A phenylalanine sits in a surface loop of the target, a dinitrogenase iron-molybdenum cofactor biosynthesis domain-containing protein from Alphaproteobacteria, and offers its aromatic ring to a 69-residue minibinder.

Target sequence: MSAIALPQADRKRWIAVLVARTRRKAVLSPFFSKSDGLLVIDPCSHAREFRQNPERTTEATRELILASGIGRLVCGFIAKPDRDTLSARGIDIRIGSCARSIDALIRDFENLPSA

Starting binder: NGYYYDSPEYLESIVPILKEESSSPKSIIKEFNKEVDESYFPVPKGFPDQKSYKKKIKKEFKKKVKEYE

Predicted structure:
């Protein structure tokens, strides 16, 4: 994409993961609004983009997810209003475990339980 | 099915993340319980409602905090 931003309709298959950074690595954040950021991954090209979440509020987290244009999300605990808002926008929300690597969560997305 | 919010593996994985932000076991448990109370969970078979399932989750997490020490 050169000088003009285009709609991001093709990102429906992209997967985002809410992450917490530890000293050693990034892991799935156990909580929706307390994540350090959003890791956005194209499973086809393996392109990755990290977007920081410095405010760590529910509102900022929702906006970060919506602005990414993705259609699939892996998260930990999520409140009903947030789940409902994101699902209404067509996002497929799945629950992961901090014990699994982010790559494993992405590979197994279709087998993760739905939020 | 296959829901994992009360699984030992999932709950155990949360402890070190909260420990980086808060060092006392009491404050770790308090923060986790607050997040559970504000969250929505699909309720698995064997639980009559959200309240009973959340109670199980909180009890199991407290066990994992004690084991981690």
């Amino acid at each position: 994409m050169s000088a003009i931003a285009l709609p991001q309709a093709d990102r429906k298959r992209w997967i985002a993961v809410l992450v917490a950074r530890t000293r050693r690595k990034a892991v799935l954040s156990p909580f929706f609004s307390k994540s350090d950021g959003l890791l956005v991954i194209d499973p086809c090209s393996h392109a990755r983009e990290f977007r920081q979440n410095p405010e760590r509020t529910t509102e900022a987290t929702r906006e970060l997810i919506l602005a990414s244009g993705i259609g699939r999300l892996v998260c930990g605990f999520i409140a009903k209003p947030d789940r409902d808002t994101l699902s209404a926008r067509g996002i497929d929300i799945r629950i992961g475990s901090c014990a699994r690597s982010i790559d494993a969560l992405i590979r197994d997305f279709e087998n993760l339980p739905s939020a | 099915n296959g829901y994992y919010y009360d699984s030992p593996e999932y709950l155990e994985s949360i402890v070190p993340i909260l420990k980086e932000e808060s060092s006392s076991p009491k404050s770790i448990i308090k923060e986790f319980n607050k997040e559970v109370d504000e969250s929505y969970f699909p309720v698995p078979k064997g639980f009559p409602d959200q309240k009973s399932y959340k109670k199980k989750i909180k009890k199991e997490f407290k066990k994992k905090v004690k084991e981690y020490e």

That ring is the target's Phe77. At the start, the binder's first helix lies along the target's Val27, Pro30, Phe31 and Cys98, while its second helix meets Phe31 and Phe77. The structures are computed, and so is every outcome, judged from the predicted interface rather than measured.

Round 1. Is binding worse or better with the binder's serine 13 changed to alanine?

Prediction: Better, and the change is kept. Both side chains rest against the target's Cys98 and Ala99 from the first helix. Alanine probably suits this small nonpolar patch because it has no hydroxyl to bury, and it also favors a helix.

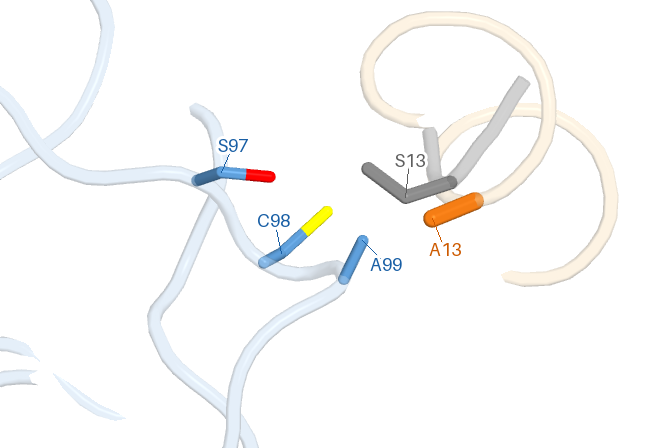
Serine 13 to alanine beside the target's Ser97, Cys98 and Ala99, with the old side chain gray, the new one orange and the target's residues blue. These views use one predicted model apiece and draw its polar contacts as dashes; the text follows the consensus of the predictions, so the two can differ.

Round 2. If the binder's tyrosine 10 became asparagine, would it beat the best design so far?

Prediction: Most likely, yes, so Asn10 is carried forward. In the first helix, tyrosine touches the target's Phe77 and Ser97. Asparagine gives up Phe77, keeps Ser97 and hydrogen bonds to the backbone of Cys98, which the binder's Ile14 now also reaches. A well-placed polar bond may be worth more here than a large ring.

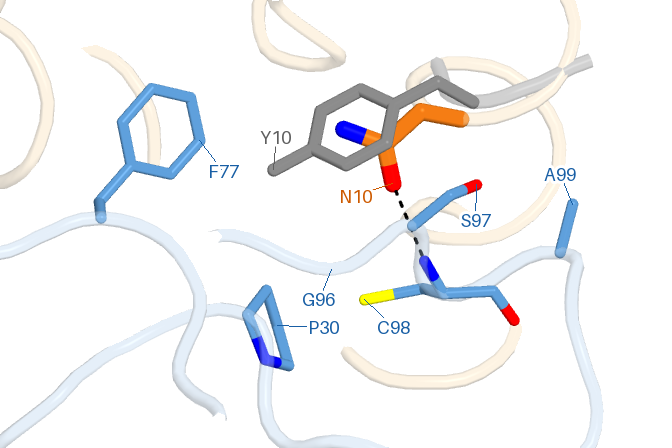
Tyrosine 10 to asparagine near the target's Phe77, Ser97 and Cys98.

Round 3. Is changing the binder's asparagine 10 to glutamine a good or a bad idea for binding?

Prediction: A bad idea; binding drops, and Asn10 stays. Glutamine still touches the target's Ser97 but loses the hydrogen bond to Cys98, probably because an extra carbon puts its amide out of position. The binder's Ile14 also slips off Cys98, and its Ser39 off the target's Phe77.

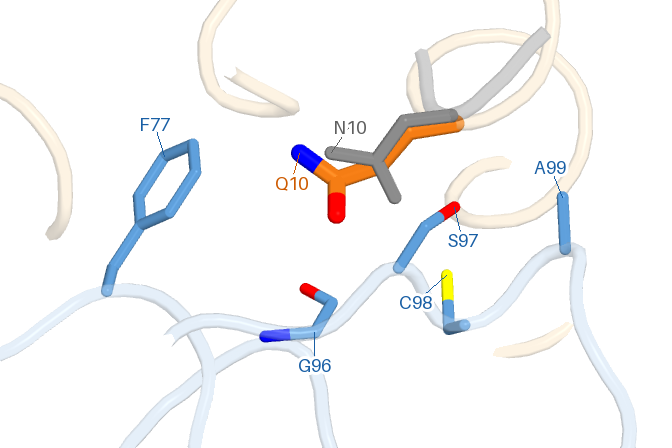
Asparagine 10 to glutamine near the target's Ser97 and Cys98.

Round 4. Would changing tyrosine 5 to glutamine make this binder worse or better?

Prediction: Neither, so Tyr5 remains. From the binder's opening loop, either residue lies against the target's Phe77 and Ile95, though the binder's Tyr4 loses Ile95 in the variant. Glutamine's carbon chain seems able to stand in for the ring.

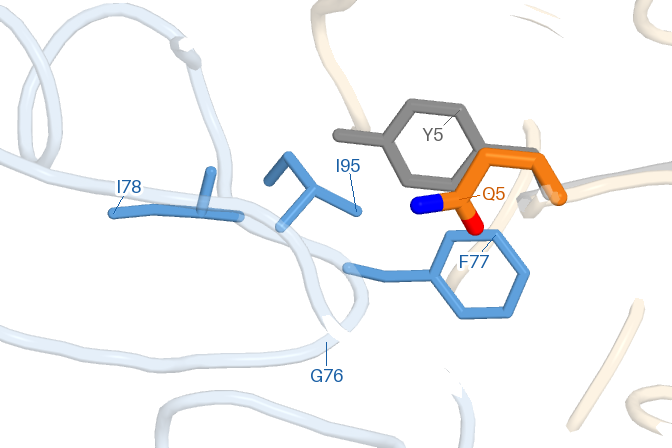
Tyrosine 5 to glutamine beside the target's Phe77 and Ile95.

Round 5. Does binding fall or rise with the binder's serine 39 changed to alanine?

Prediction: It falls, and serine is retained. Both residues touch the target's Phe77 from the loop after the second helix. Some contacts appear elsewhere, but the binder's Tyr4 leaves the target's Ile95, Gly96 and Ser97. The hydroxyl may help shape the loop, although no hydrogen bond from it to the target is seen.

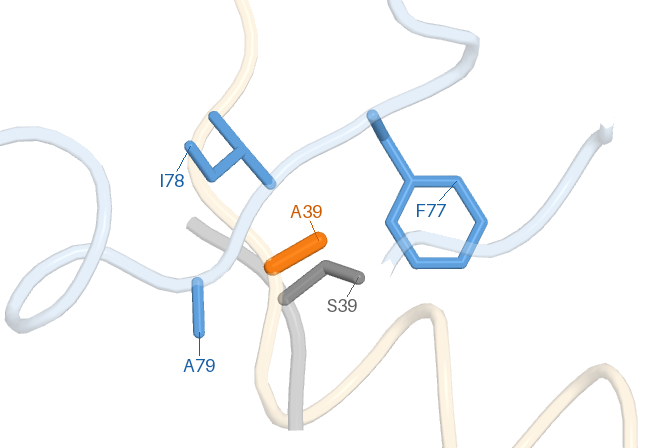
Serine 39 to alanine near the target's Phe77, Ile78 and Ala79.

Round 6. Would a binder with glutamate 20 changed to arginine outdo the best design so far?

Prediction: Probably not; they would be even, and the change is dropped. Glutamate, in the first helix, touches the target's Thr22. Arginine instead hydrogen bonds to the backbone of the target's Arg21 and forms a salt bridge with its Asp36, but also approaches its positive Arg56. Attraction and repulsion may cancel.

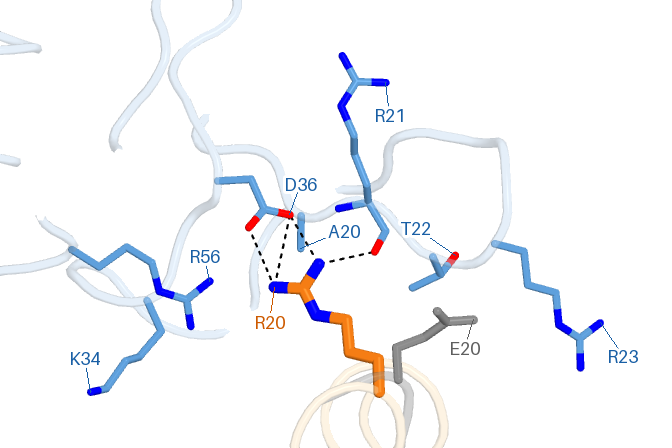
Glutamate 20 to arginine among the target's Arg21, Thr22, Asp36 and Arg56.

Round 7. Is changing the binder's leucine 18 to tyrosine good or bad for binding?

Prediction: Bad; binding drops sharply, so Leu18 stays. Either residue meets the target's Phe31 from the first helix, but with tyrosine the binder's Tyr4 loses the target's Ile95, Gly96 and Ser97. The larger, more polar side chain may fit poorly and shift the binder.

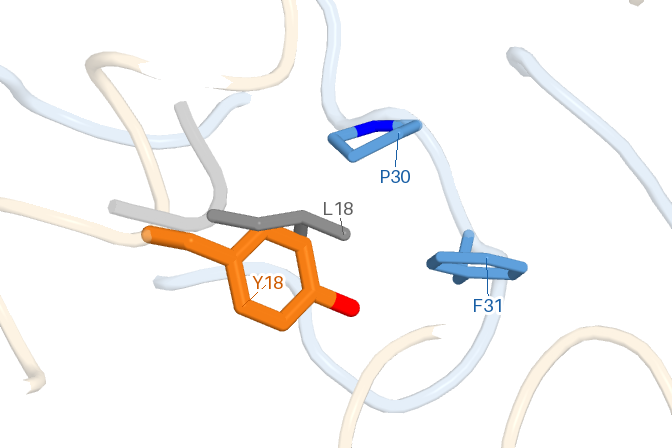
Leucine 18 to tyrosine beside the target's Pro30 and Phe31.

Round 8. Would the binder do worse or better with isoleucine 17 to threonine, glutamate 20 to glutamine and glutamate 38 to histidine together?

Prediction: Worse, and none is kept. In the first helix, Ile17 spans the target's Val27, Pro30 and Cys98, whereas threonine reaches only Pro30. The binder's Gln20 keeps the target's Thr22 and adds a hydrogen bond to the backbone of Arg23. Position 38 only grazes the target's Ala79 either way. Lost nonpolar contact is a plausible cause, but the three changes cannot be separated.

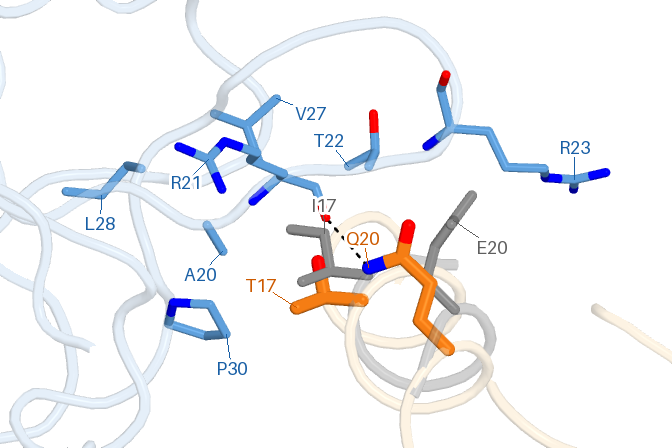
Isoleucine 17 to threonine and glutamate 20 to glutamine near the target's Thr22, Arg23, Val27 and Pro30.

Round 9. Is binding weaker or stronger with the binder's leucine 18 changed to valine?

Prediction: Much weaker, and leucine again stays. Valine still touches the target's Phe31, while the binder's Tyr4 loses the target's Ile95. The contacts hardly explain so large a drop. Since a larger and a smaller residue both fare badly, leucine's particular shape probably matters.

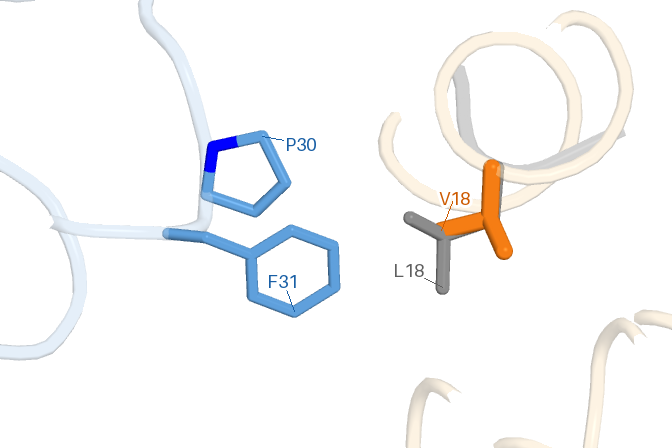
Leucine 18 to valine beside the target's Pro30 and Phe31.

Round 10. Would a binder combining glutamate 20 to aspartate, glutamate 21 to lysine and phenylalanine 41 to proline beat the best design so far?

Prediction: Most likely, yes, and all three are carried forward. The binder's Asp20 keeps the target's Thr22 and adds Arg23, hydrogen bonding to its backbone. Next along the helix, Glu21 has a salt bridge with the target's Arg56 but sits near its negative Asp36. Lysine reverses this, pairing with Asp36 while lying near Arg56, and bonds to the backbone of the target's Arg21.

In the binder's loop, Phe41 touches the target's Phe77, whereas proline makes no lasting contact, and the binder's Ile57 now reaches that ring. No single change can be given the credit.

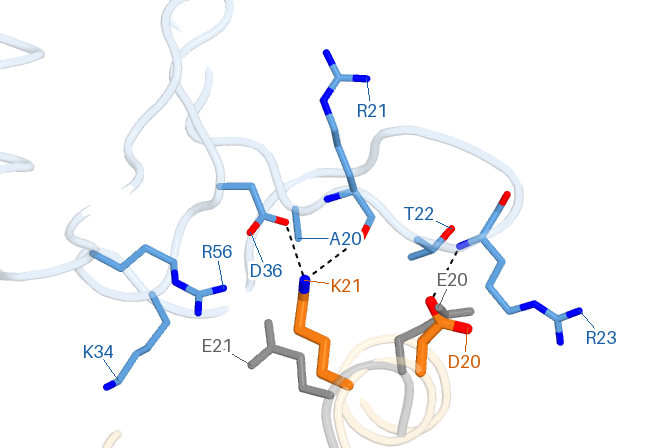
Glutamate 20 to aspartate and glutamate 21 to lysine among the target's Arg21, Thr22, Arg23, Asp36 and Arg56.

Round 11. Is changing the binder's glutamate 38 to tyrosine a good or a bad idea?

Prediction: Neither, really. Binding holds steady, and Glu38 remains. At the end of the second helix, both residues merely brush the target's Ala79, which the binder's Tyr40 also touches in the variant. The position is probably too peripheral for a ring to help.

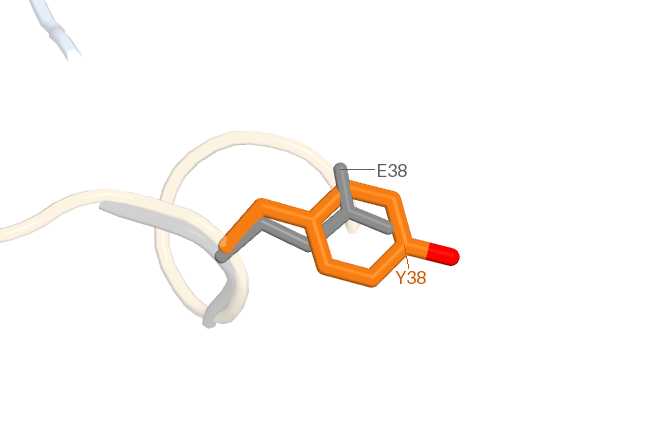
Glutamate 38 to tyrosine, with no target residue near enough to be drawn.

Round 12. Would tyrosine 5 to glutamine make the binder, as it now stands, worse or better?

Prediction: Better, and Gln5 is adopted. Tyrosine here touches the target's Phe77 and Ile95 and hydrogen bonds to the backbone of Gly76. Glutamine keeps the first two and loses the bond, so the contacts do not explain the gain. The same change is neutral in round 4, which suggests that its value depends on the changes from round 10.

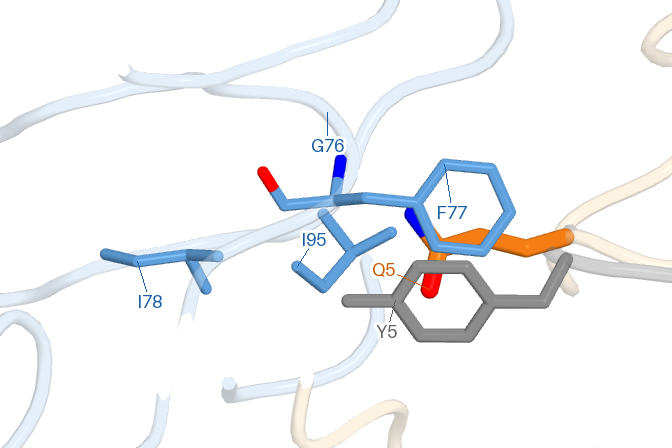
Tyrosine 5 to glutamine near the target's Gly76, Phe77 and Ile95.

Round 13. Is binding worse or better with the binder's isoleucine 57 changed to phenylalanine?

Prediction: Neither; it is about the same, and Ile57 stays. Both residues reach the target's Phe77 from the third helix, so an aromatic partner seems to offer nothing extra. The binder's opening residues meanwhile trade the target's Pro113 for Ser97 and Arg100.

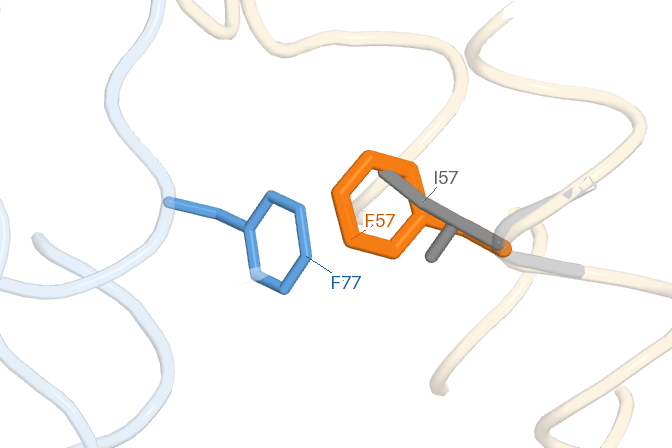
Isoleucine 57 to phenylalanine beside the target's Phe77.

Round 14. If the binder's asparagine 10 became serine, would it surpass the best design so far?

Prediction: Probably not; it would fall short, so asparagine is retained. Serine keeps the target's Ser97 but seems too short to hydrogen bond to the backbone of Cys98. Tyrosine, glutamine and serine all lack that bond, and each trails asparagine.

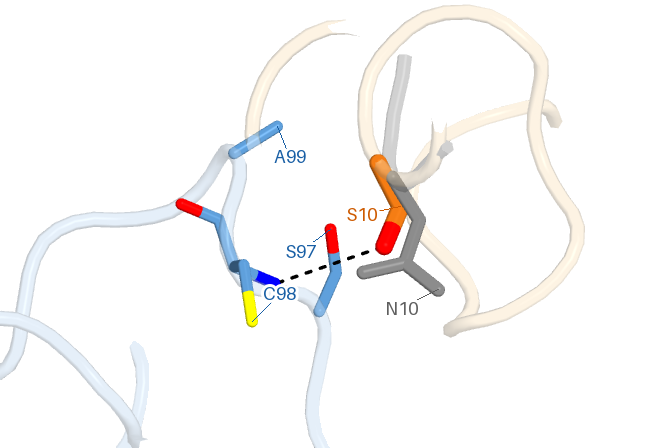
Asparagine 10 to serine near the target's Ser97, Cys98 and Ala99.

Round 15. Is changing the binder's serine 39 to aspartate good or bad for binding?

Prediction: Bad; binding falls steeply, and Ser39 stays. Aspartate keeps the contact with the target's Phe77 and even adds a hydrogen bond to the backbone of Ile78. Burying a charge beside the ring may cost more than the bond returns. With alanine also worse, the spot appears to prefer a small, neutral, polar residue.

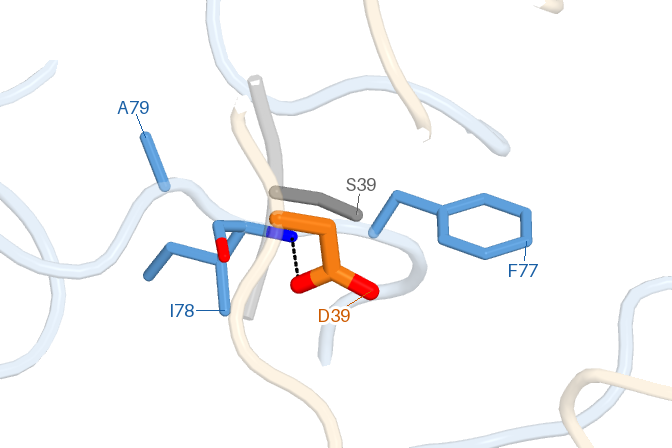
Serine 39 to aspartate near the target's Phe77, Ile78 and Ala79.

Round 16. Would changing glutamate 35 to histidine make this binder worse or better?

Prediction: Far worse, so Glu35 is kept. Glutamate lies against the target's Phe31 from the second helix. With histidine, the binder cannot be placed reliably on the target, so there are no new contacts to interpret. A rigid ring may not fit where a flexible chain does, but that is a guess.

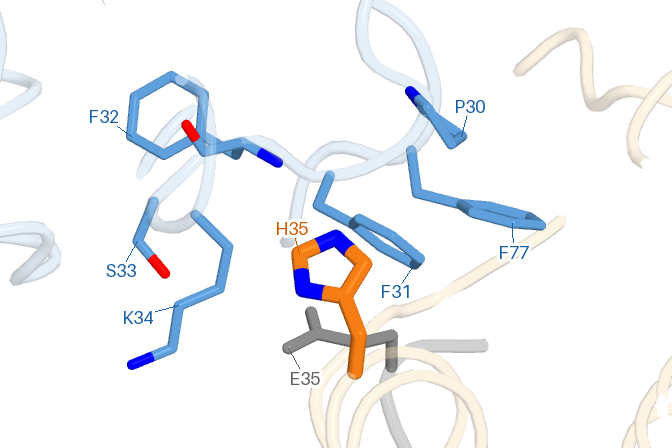
Glutamate 35 to histidine near the target's Phe31, Lys34 and Phe77.

Round 17. Does binding weaken or strengthen with the binder's tyrosine 40 changed to isoleucine?

Prediction: Neither, and Tyr40 remains. Both versions of this loop residue touch the target's Lys80 and Arg83 and hydrogen bond to Ile78, backbone to backbone. Isoleucine adds the target's Ala79, and the binder's Glu31 forms a salt bridge with the target's Lys34, without clear benefit. A main-chain bond needs no particular side chain, which may explain the tolerance.

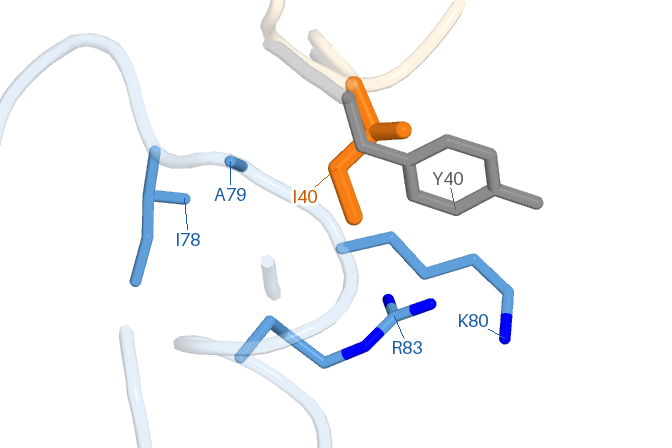
Tyrosine 40 to isoleucine beside the target's Ile78, Ala79, Lys80 and Arg83.

The best design overall comes from round 12 and carries Gln5, Asn10, Ala13, Asp20, Lys21 and Pro41. Its interface is modelled with confidence, and it is predicted to bind far better than the starting design.

Final binder: NGYYQDSPENLEAIVPILKDKSSSPKSIIKEFNKEVDESYPPVPKGFPDQKSYKKKIKKEFKKKVKEYE

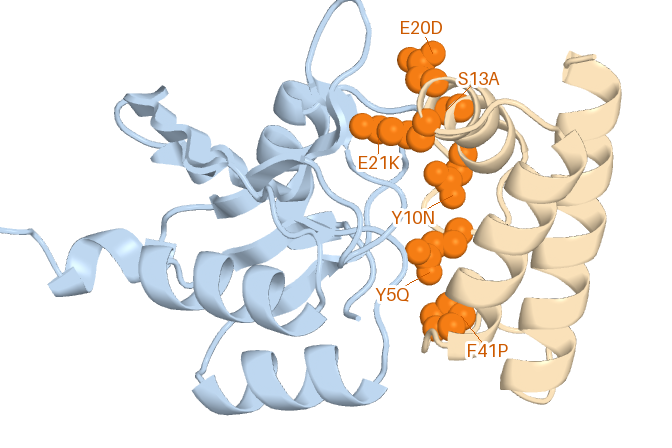
The final complex, with the target pale blue, the binder pale orange and the side chains that differ from the start as orange spheres.

For this target, the predictions favor a closely fitted, largely nonpolar first helix: Ala13 against the target's Cys98 and Ala99, Ile14 and Ile17 over its Pro30 and Cys98, and Leu18 against its Phe31. Asparagine at binder position 10 adds a hydrogen bond to the backbone of the target's Cys98. The target's Phe77 is surrounded by the binder's Gln5, Phe32, Val36, Ser39 and Ile57, with small, neutral serine preferred at 39. Nearby, the binder's Glu35 rests on the target's Phe31, and the backbone of its residue 40 bonds to the target's Ile78.

At the charged edge, the binder's Asp20 and Lys21 are favored only as a set with Pro41, the lysine pairing with the target's Asp36. Binder positions 38, 40 and 57 tolerate the single changes tried. The predictions argue against tyrosine or valine at 18, histidine at 35, aspartate or alanine at 39, and replacements at 10 that lose the backbone bond. They also suggest that an added hydrogen bond or salt bridge helps only when the side chain suits its surroundings.